Scientist: How does a binder grip a surface where oily and aromatic side chains lie among acidic ones? That is the problem at this mostly helical site on a bacterial addiction module antidote protein. The binder is a nanobody, numbered sequentially along its chain.

Target: MKHMTDYESDLHEWLKSPKNAAAYLNAVLEEGDKSAMLLALREVAQANGGMAAIAERSHVKRESLYQMLSKRGNPELTSLFNVLHGMGLTITIQPMQKVEA

Starting nanobody: EVQLVESGGGLVQPGGSLRLSCAASGFTLEVYALYWVRQAPGKGLEWVSEIFPFTDNTKYPQSVRGRFTISRDNAKNTLYLQMNSLRPEDTAVYYCAKHSRAGRSGSHDFGLLVRGQGTLVTVSS

The two are predicted to dock like this:
């Protein structure tokens, strides 16, 4: 008997790939909801060894990672870069897509 | 920015088949749950298929199970509904829809879905 829904298991497994994690995080980021983005970052961390492992790879204190990715977190830009690097990810900037007239 | 455009509706005889298409733009199909919902004349919205984000897992209500198949082509940004063994009760406007949040699924709360303008399917002798 599985104790997770098929969807939750599928998400966890899918996020183990850096390409997939990036696609997920970018989609959540476009939605513009900070809390949803912090949750998505926690989900990626959980799929890739857990919060403790990500904190170690990112060279941030475990307590700081939990706090910055919490519901009310507001990570500093450098900390976010370090966390993403620890996940094997980076940030690129793209222009917004314009509506075709 | 999000656009969903349904096509492929029409008049078909009972027992016939029809394939609906939904051209999507402005979002990444694979990370959203996608749906077909329908509205029969004088009735409310009814969920008729769901394809889960990240996988090809699908879900159907009993009323269409075994007859309808949802599928997605991520390269073409297109969602499909293959409808077989059509019955007069399947007459409805069919809408393609997307969950409003990436990575969420299993919602039959139509307020959480973004949907297109629909395509009419009429099943009649």
């Amino acid at each position: 008997m599985k104790h997770m829904t098929d969807y939750e298991s599928d998400l966890h497994e899918w996020l183990k790939s850096p390409k997939n994690a990036a696609a997920y995080l970018n989609a959540v980021l476009e939605e513009g909801d900070k809390s949803a983005m912090l949750l998505a970052l926690r989900e990626v961390a959980q799929a890739n060894g857990g919060m403790a492992a990500i904190a170690e790879r990112s060279h941030v204190k475990r307590e700081s990672l939990y706090q910055m990715l919490s519901k009310r977190g507001n990570p500093e830009l450098t900390s976010l870069f370090n966390v993403l690097h620890g996940m094997g990810l980076t940030i690129t900037i793209q222009p917004m897509q314009k509506v075709e007239a | 920015e999000v656009q969903l455009v349904e096509s492929g509706g029409g008049l078909v005889q009972p027992g016939g088949s029809l394939r609906l298409s939904c051209a999507a733009s402005g979002f990444t199909l694979e990370v959203y749950a996608l749906y077909w919902v329908r509205q029969a004349p004088g009735k409310g919205l009814e969920w008729v298929s769901e394809i889960f984000p990240f996988t090809d897992n699908t879900k159907y209500p009993q009323s269409v199970r075994g007859r309808f198949t949802i599928s997605r082509d991520n390269a073409k940004n297109t969602l499909y509904l293959q409808m077989n063994s059509l019955r007069p009760e399947d007459t409805a406007v069919y809408y393609c829809a997307k969950h409003s949040r990436a990575g969420r699924s299993g919602s039959h709360d139509f307020g959480l879905l973004v949907r297109g303008q629909g395509t009419l399917v009429t099943v009649s002798s």

Colleague: The structures are computed and the outcomes are predictions from modeled interfaces, not measurements.

Scientist: Start with S105N in the binder's CDR3, where serine rests against target Y7.

Colleague: Predicted affinity is about unchanged, so the starting design remains the baseline. Asparagine keeps that contact, suggesting either small polar residue fits, and binder E30 gains a hydrogen bond to target W14.

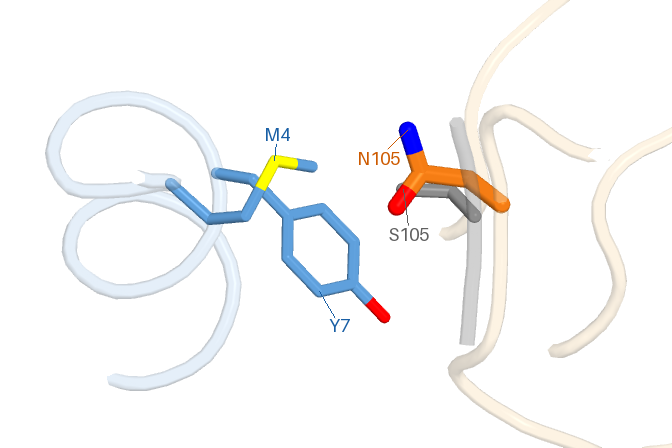
S105N beside target M4 and Y7, with the old side chain gray, the new one orange and target residues blue. These views use one predicted model apiece and draw its polar contacts as dashes; the text goes by what most predictions agree on, which may be fewer bonds.

Scientist: What about F54Y, R101L and R104M? In CDR2, F54 contacts target L11, W14 and Y24. In CDR3, R101 forms salt bridges with target E31 and D33, while R104 pairs with target E43 and makes a backbone hydrogen bond to target Y7.

Colleague: The combination ranks worse and is dropped. No reliable pose emerges. Lost charge pairing or the added hydroxyl could be responsible.

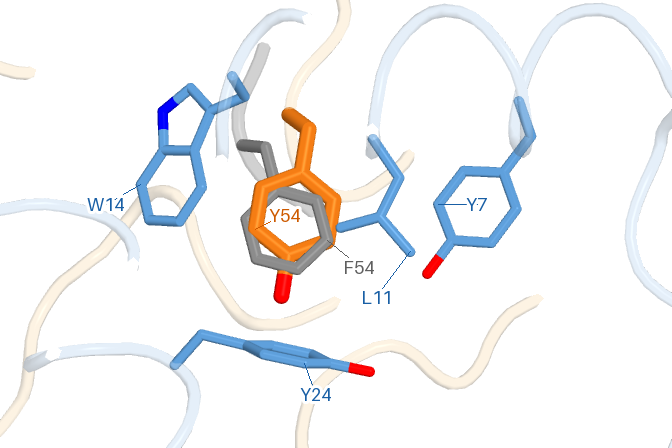
F54Y with target Y7, L11, W14 and Y24.

Scientist: And P53V, A102K and G103L? P53 in CDR2 touches target Y7. In CDR3, A102 touches target Y24, and A102 and G103 make backbone hydrogen bonds to target E31 and Y7, respectively.

Colleague: Predicted affinity decreases, so the baseline stands. The binding geometry is uncertain, but larger side chains might crowd this closely fitted stretch.

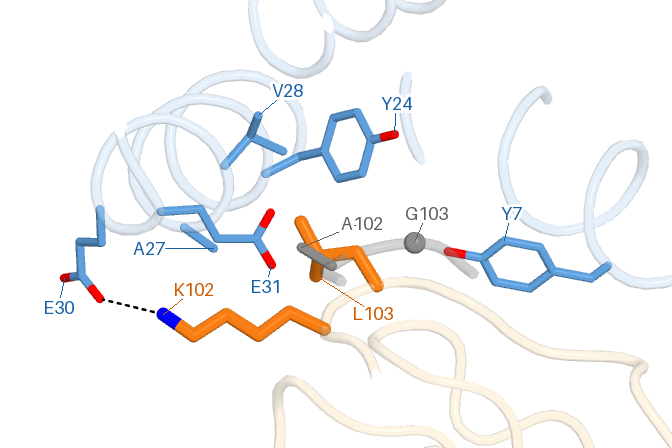
A102K and G103L with target residues including Y7, Y24 and E31.

Scientist: Take F52E, T55S and R101H. In CDR2, F52 lies against target Y7 and T55 against target D10, while R101 has its salt bridges.

Colleague: It ranks about the same and is not kept. E52 puts negative charge near target D10, S55 only grazes that residue, and H101 just brushes target E31. The contacts don't explain why this is tolerated.

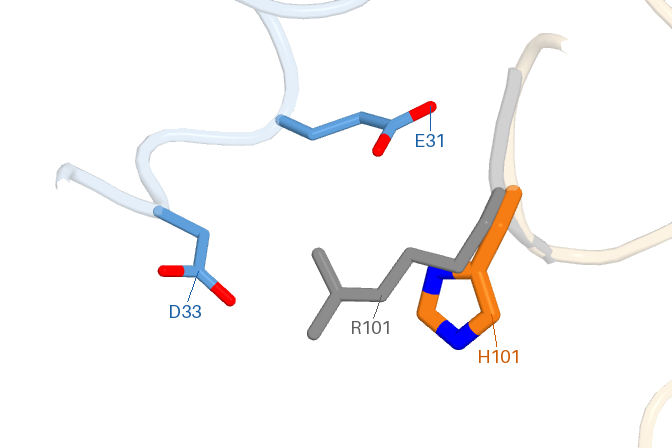
R101H with target E31 and D33.

Scientist: What does F54L do alone, replacing the ring that meets target L11, W14 and Y24?

Colleague: It is predicted to weaken binding and is discarded. There is no dependable pose, but hydrophobicity alone seems insufficient here.

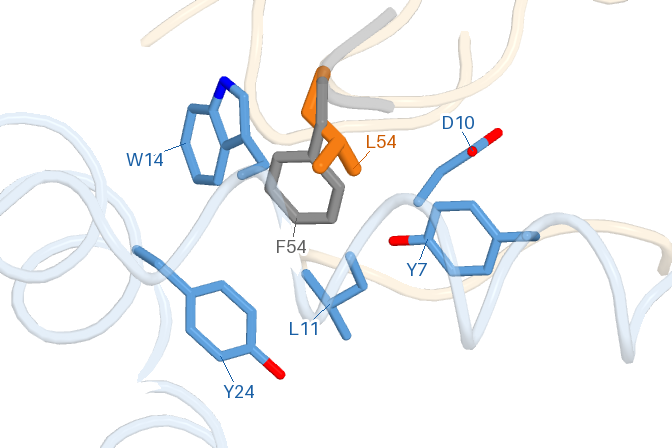
F54L with target Y7, D10, L11, W14 and Y24.

Scientist: And F54I, at the same patch?

Colleague: Predicted affinity increases, making this the baseline. I54 contacts target Y7, L11 and W14, and binder Y32 gains packing against target E31. Isoleucine branches nearer the backbone than leucine, so shape probably separates their outcomes.

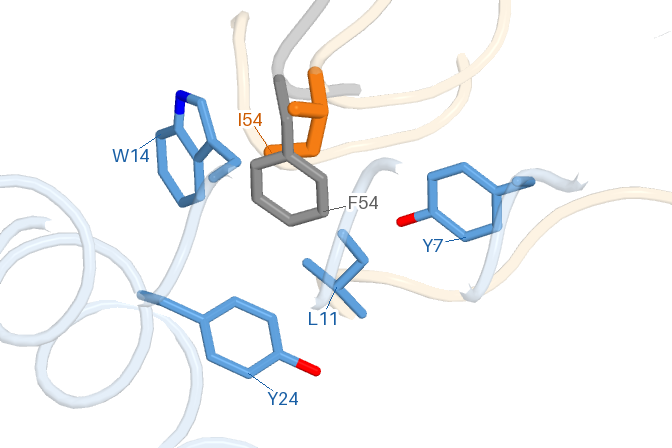
F54I with target Y7, L11, W14 and Y24.

Scientist: The next step pairs F52N with G106R. F52 touches target Y7, while G106 in CDR3 has no lasting contact.

Colleague: The pair ranks far worse and is dropped, with no trustworthy pose. Losing the ring or glycine's flexibility might hurt, but the effects cannot be separated.

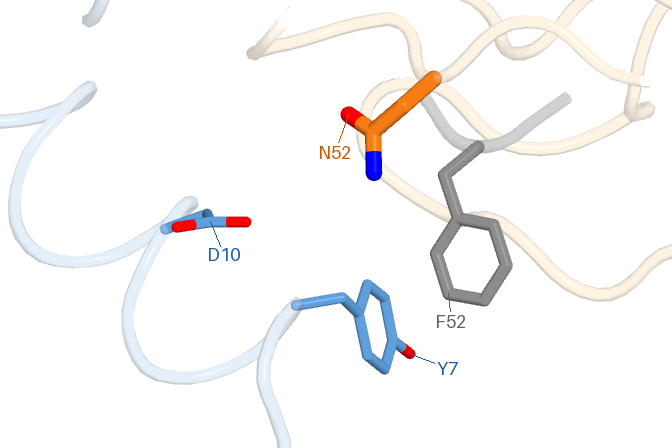
F52N with target Y7 and D10.

Scientist: How about T55S with R104F? T55 touches target D10, and R104 now hydrogen-bonds to target Y24 while pairing with target E43.

Colleague: Together they are predicted to weaken binding, so neither stays. S55 still meets target D10, but F104 trades the polar links for packing on target L39. Binder V31 gains contact with target Y24, and R101 loses packing against target D33. The new contacts may not repay the arginine's loss.

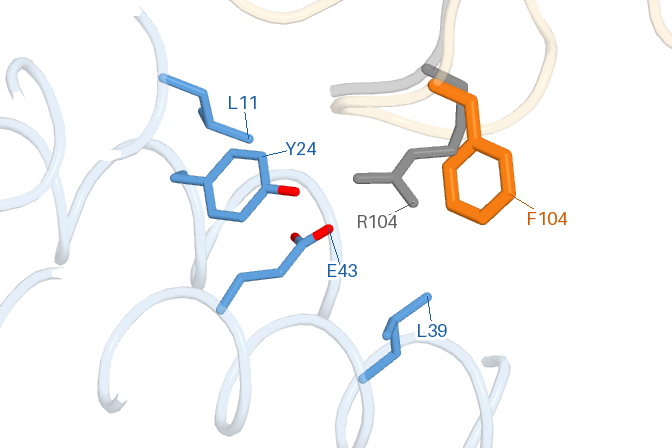
R104F with target L11, Y24, L39 and E43.

Scientist: Consider V31A, T55S and R101H. V31 in CDR1 leans on target W14, T55 on target D10, and R101 pairs with target E31 and D33.

Colleague: Predicted affinity decreases sharply, and the baseline holds. No pose is convincing. The latter two mutations were tolerated alongside F52E, which casts suspicion on shrinking V31, though the background differs.

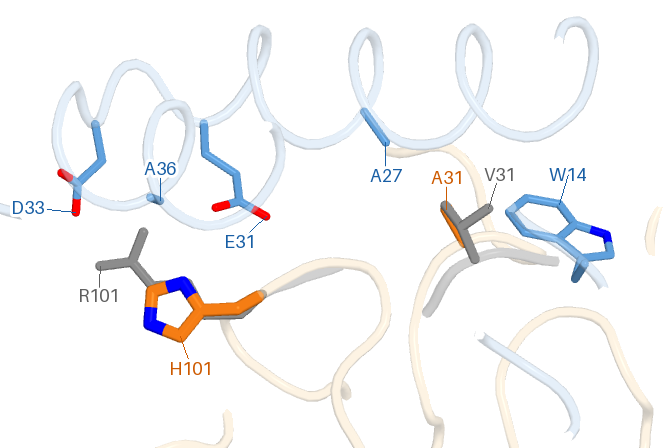
R101H and V31A with target residues including W14, E31 and D33.

Scientist: What of V31I, N57L and A102Y? V31 meets target W14, N57 in CDR2 grazes target D10, and A102 contacts target Y24 and E31.

Colleague: This ranks far worse and is set aside. Without a reliable pose, crowding by tyrosine in alanine's small space is only a plausible guess.

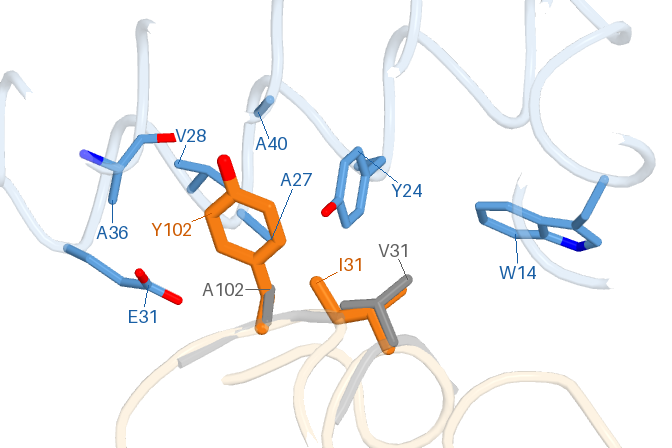
A102Y and V31I laid onto the earlier design's pose, with target residues including W14, Y24 and E31.

Scientist: Does T55R change things, given that threonine sits against target D10?

Colleague: Predicted affinity stays roughly level, so threonine remains. R55 keeps the contact and adds a salt bridge to target D10, but binder R104 loses its links to target Y24 and E43. Gain and loss may cancel.

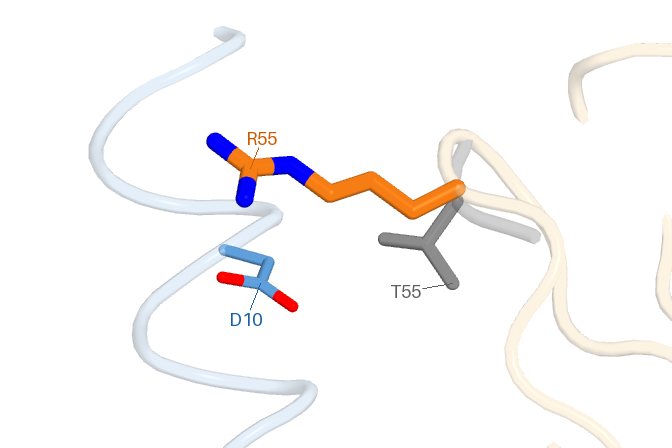
T55R with target D10.

Scientist: And I54N, where isoleucine contacts target Y7, L11 and W14?

Colleague: It ranks worse and is not adopted. The pose shifts, and N54 retains only target W14. Binder V31 reaches target A23 and N57 bonds to target D10, while binder Y32 and R101 lose some packing. A polar amide probably suits this oily patch poorly.

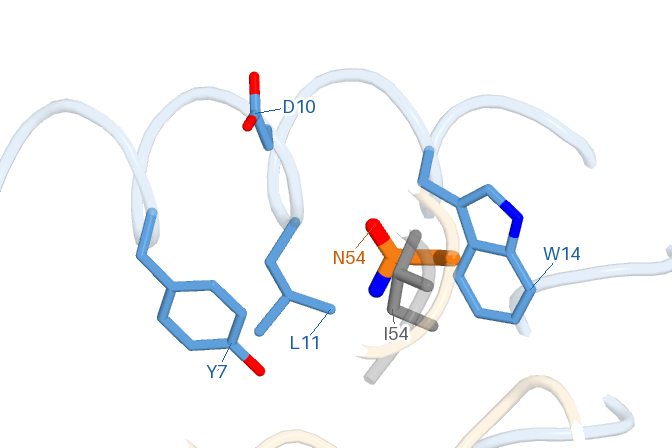
I54N with target Y7, D10, L11 and W14.

Scientist: Now take F52N, I54F and N57R. F52 touches target Y7, I54 occupies that patch, and N57 scarcely reaches target D10.

Colleague: The trio is predicted to strengthen binding and becomes the baseline. N52 keeps target Y7 and hydrogen-bonds to target D10, which also forms a salt bridge with R57. The restored F54 contacts target D10, L11 and W14. Target Y7 gains contacts with binder A33 and E50 but loses its bond to G103, and binder V31 meets target A23. Better pairing with the aspartate may help, though no mutation earns sole credit.

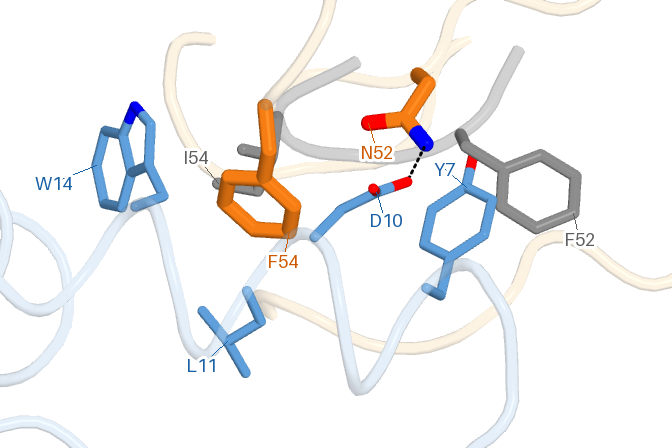
I54F and F52N with target Y7, D10, L11 and W14.

Scientist: What follows from V31A, N52D and R101H? V31 touches target W14 and A23, N52 engages target Y7 and D10, and R101 bridges target E31 and D33.

Colleague: Predicted affinity decreases greatly, so all are dropped. In a shifted pose, A31 only skims target A27, H101 skims target E31, and D52 keeps target Y7 without the hydrogen bond. Binder F54 and T55 gain contacts, while binder E30, A33 and E50 lose theirs. Reduced packing and poorer charge matching probably combine.

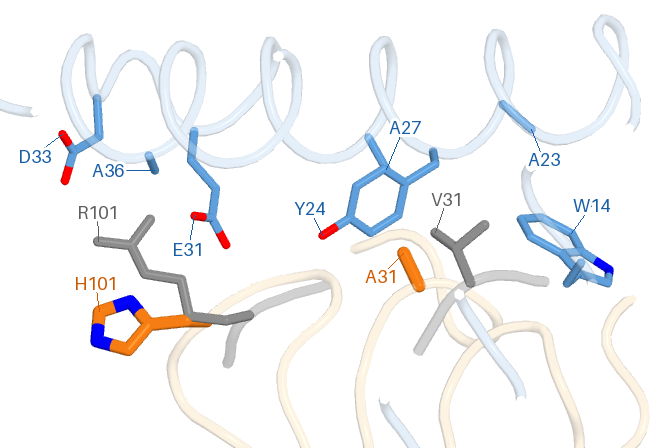
V31A and R101H with target residues including W14, A23, E31 and D33.

Scientist: How do N52F, A102P and G103A fare? N52 bonds to target D10, A102 contacts target Y24 and bonds to target E31, and G103 lightly brushes target Y7, L11 and Y24.

Colleague: They rank far worse, leaving the baseline intact. F52 retains only target Y7, P102 meets target A27 and V28, and A103 touches target Y24 with a backbone bond to target Y7. Binder Y32 also loses target E31. Proline lacks a backbone NH, so it may disrupt the bonding around that glutamate.

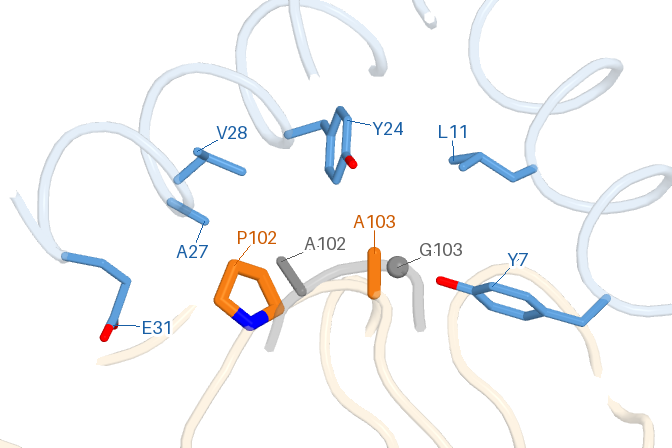
A102P and G103A with target residues including Y7, Y24, A27, V28 and E31.

Scientist: And S100R with H108G in CDR3? S100 hardly reaches target E31, and H108 has no persistent contact.

Colleague: Predicted affinity increases, and both are kept. R100 still only grazes target E31, and G108 makes no stable contact, so contacts don't explain the gain. Longer-range attraction or altered loop flexibility might contribute.

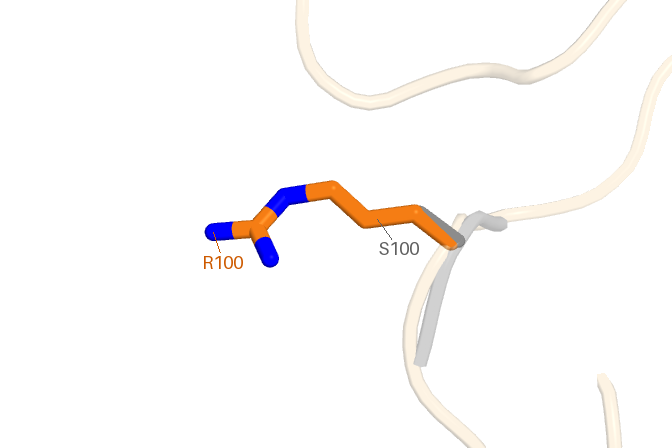
S100R, with no target residue close enough to be drawn.

Scientist: Which design is best overall?

Colleague: That one, carrying F52N, N57R, S100R and H108G, with position 54 back to phenylalanine. It ranks far better than the start, and its interface is confidently modeled.

Final nanobody: EVQLVESGGGLVQPGGSLRLSCAASGFTLEVYALYWVRQAPGKGLEWVSEINPFTDRTKYPQSVRGRFTISRDNAKNTLYLQMNSLRPEDTAVYYCAKHRRAGRSGSGDFGLLVRGQGTLVTVSS

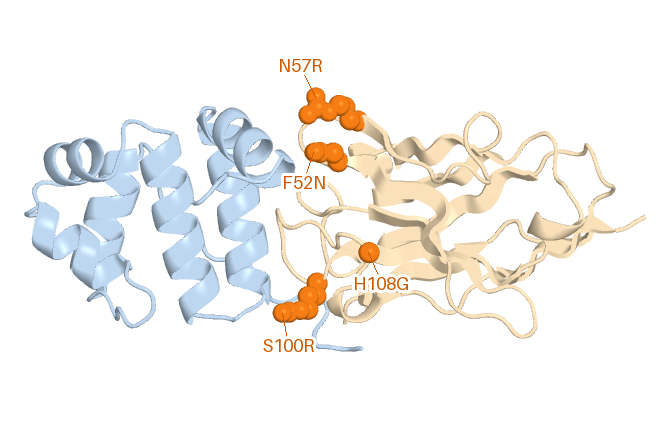
The whole final complex, with the target pale blue, the binder pale orange and side chains that differ from the start as orange spheres.

Scientist: So what does this target want from a binder?

Colleague: The predictions favor a fitted hydrophobic center bordered by partners for acidic residues. Binder position 54 suits isoleucine or phenylalanine against target L11 and W14, with V31 also on that tryptophan. Binder A33, E50, N52, P53 and S105 surround target Y7. N52 also bonds to target D10 and is favored in company with F54 and R57, although R57's salt bridge is not among the final contacts.

In CDR3, they favor R101 facing target E31 and D33 and R104 facing target E43, though those salt bridges are sometimes lost without a net penalty. Binder Y32 and the backbone of A102 also hold target E31. Avoid leucine or asparagine at 54, and be wary of replacing V31 or the small A102 and G103, remembering that this caution comes only from combined mutations.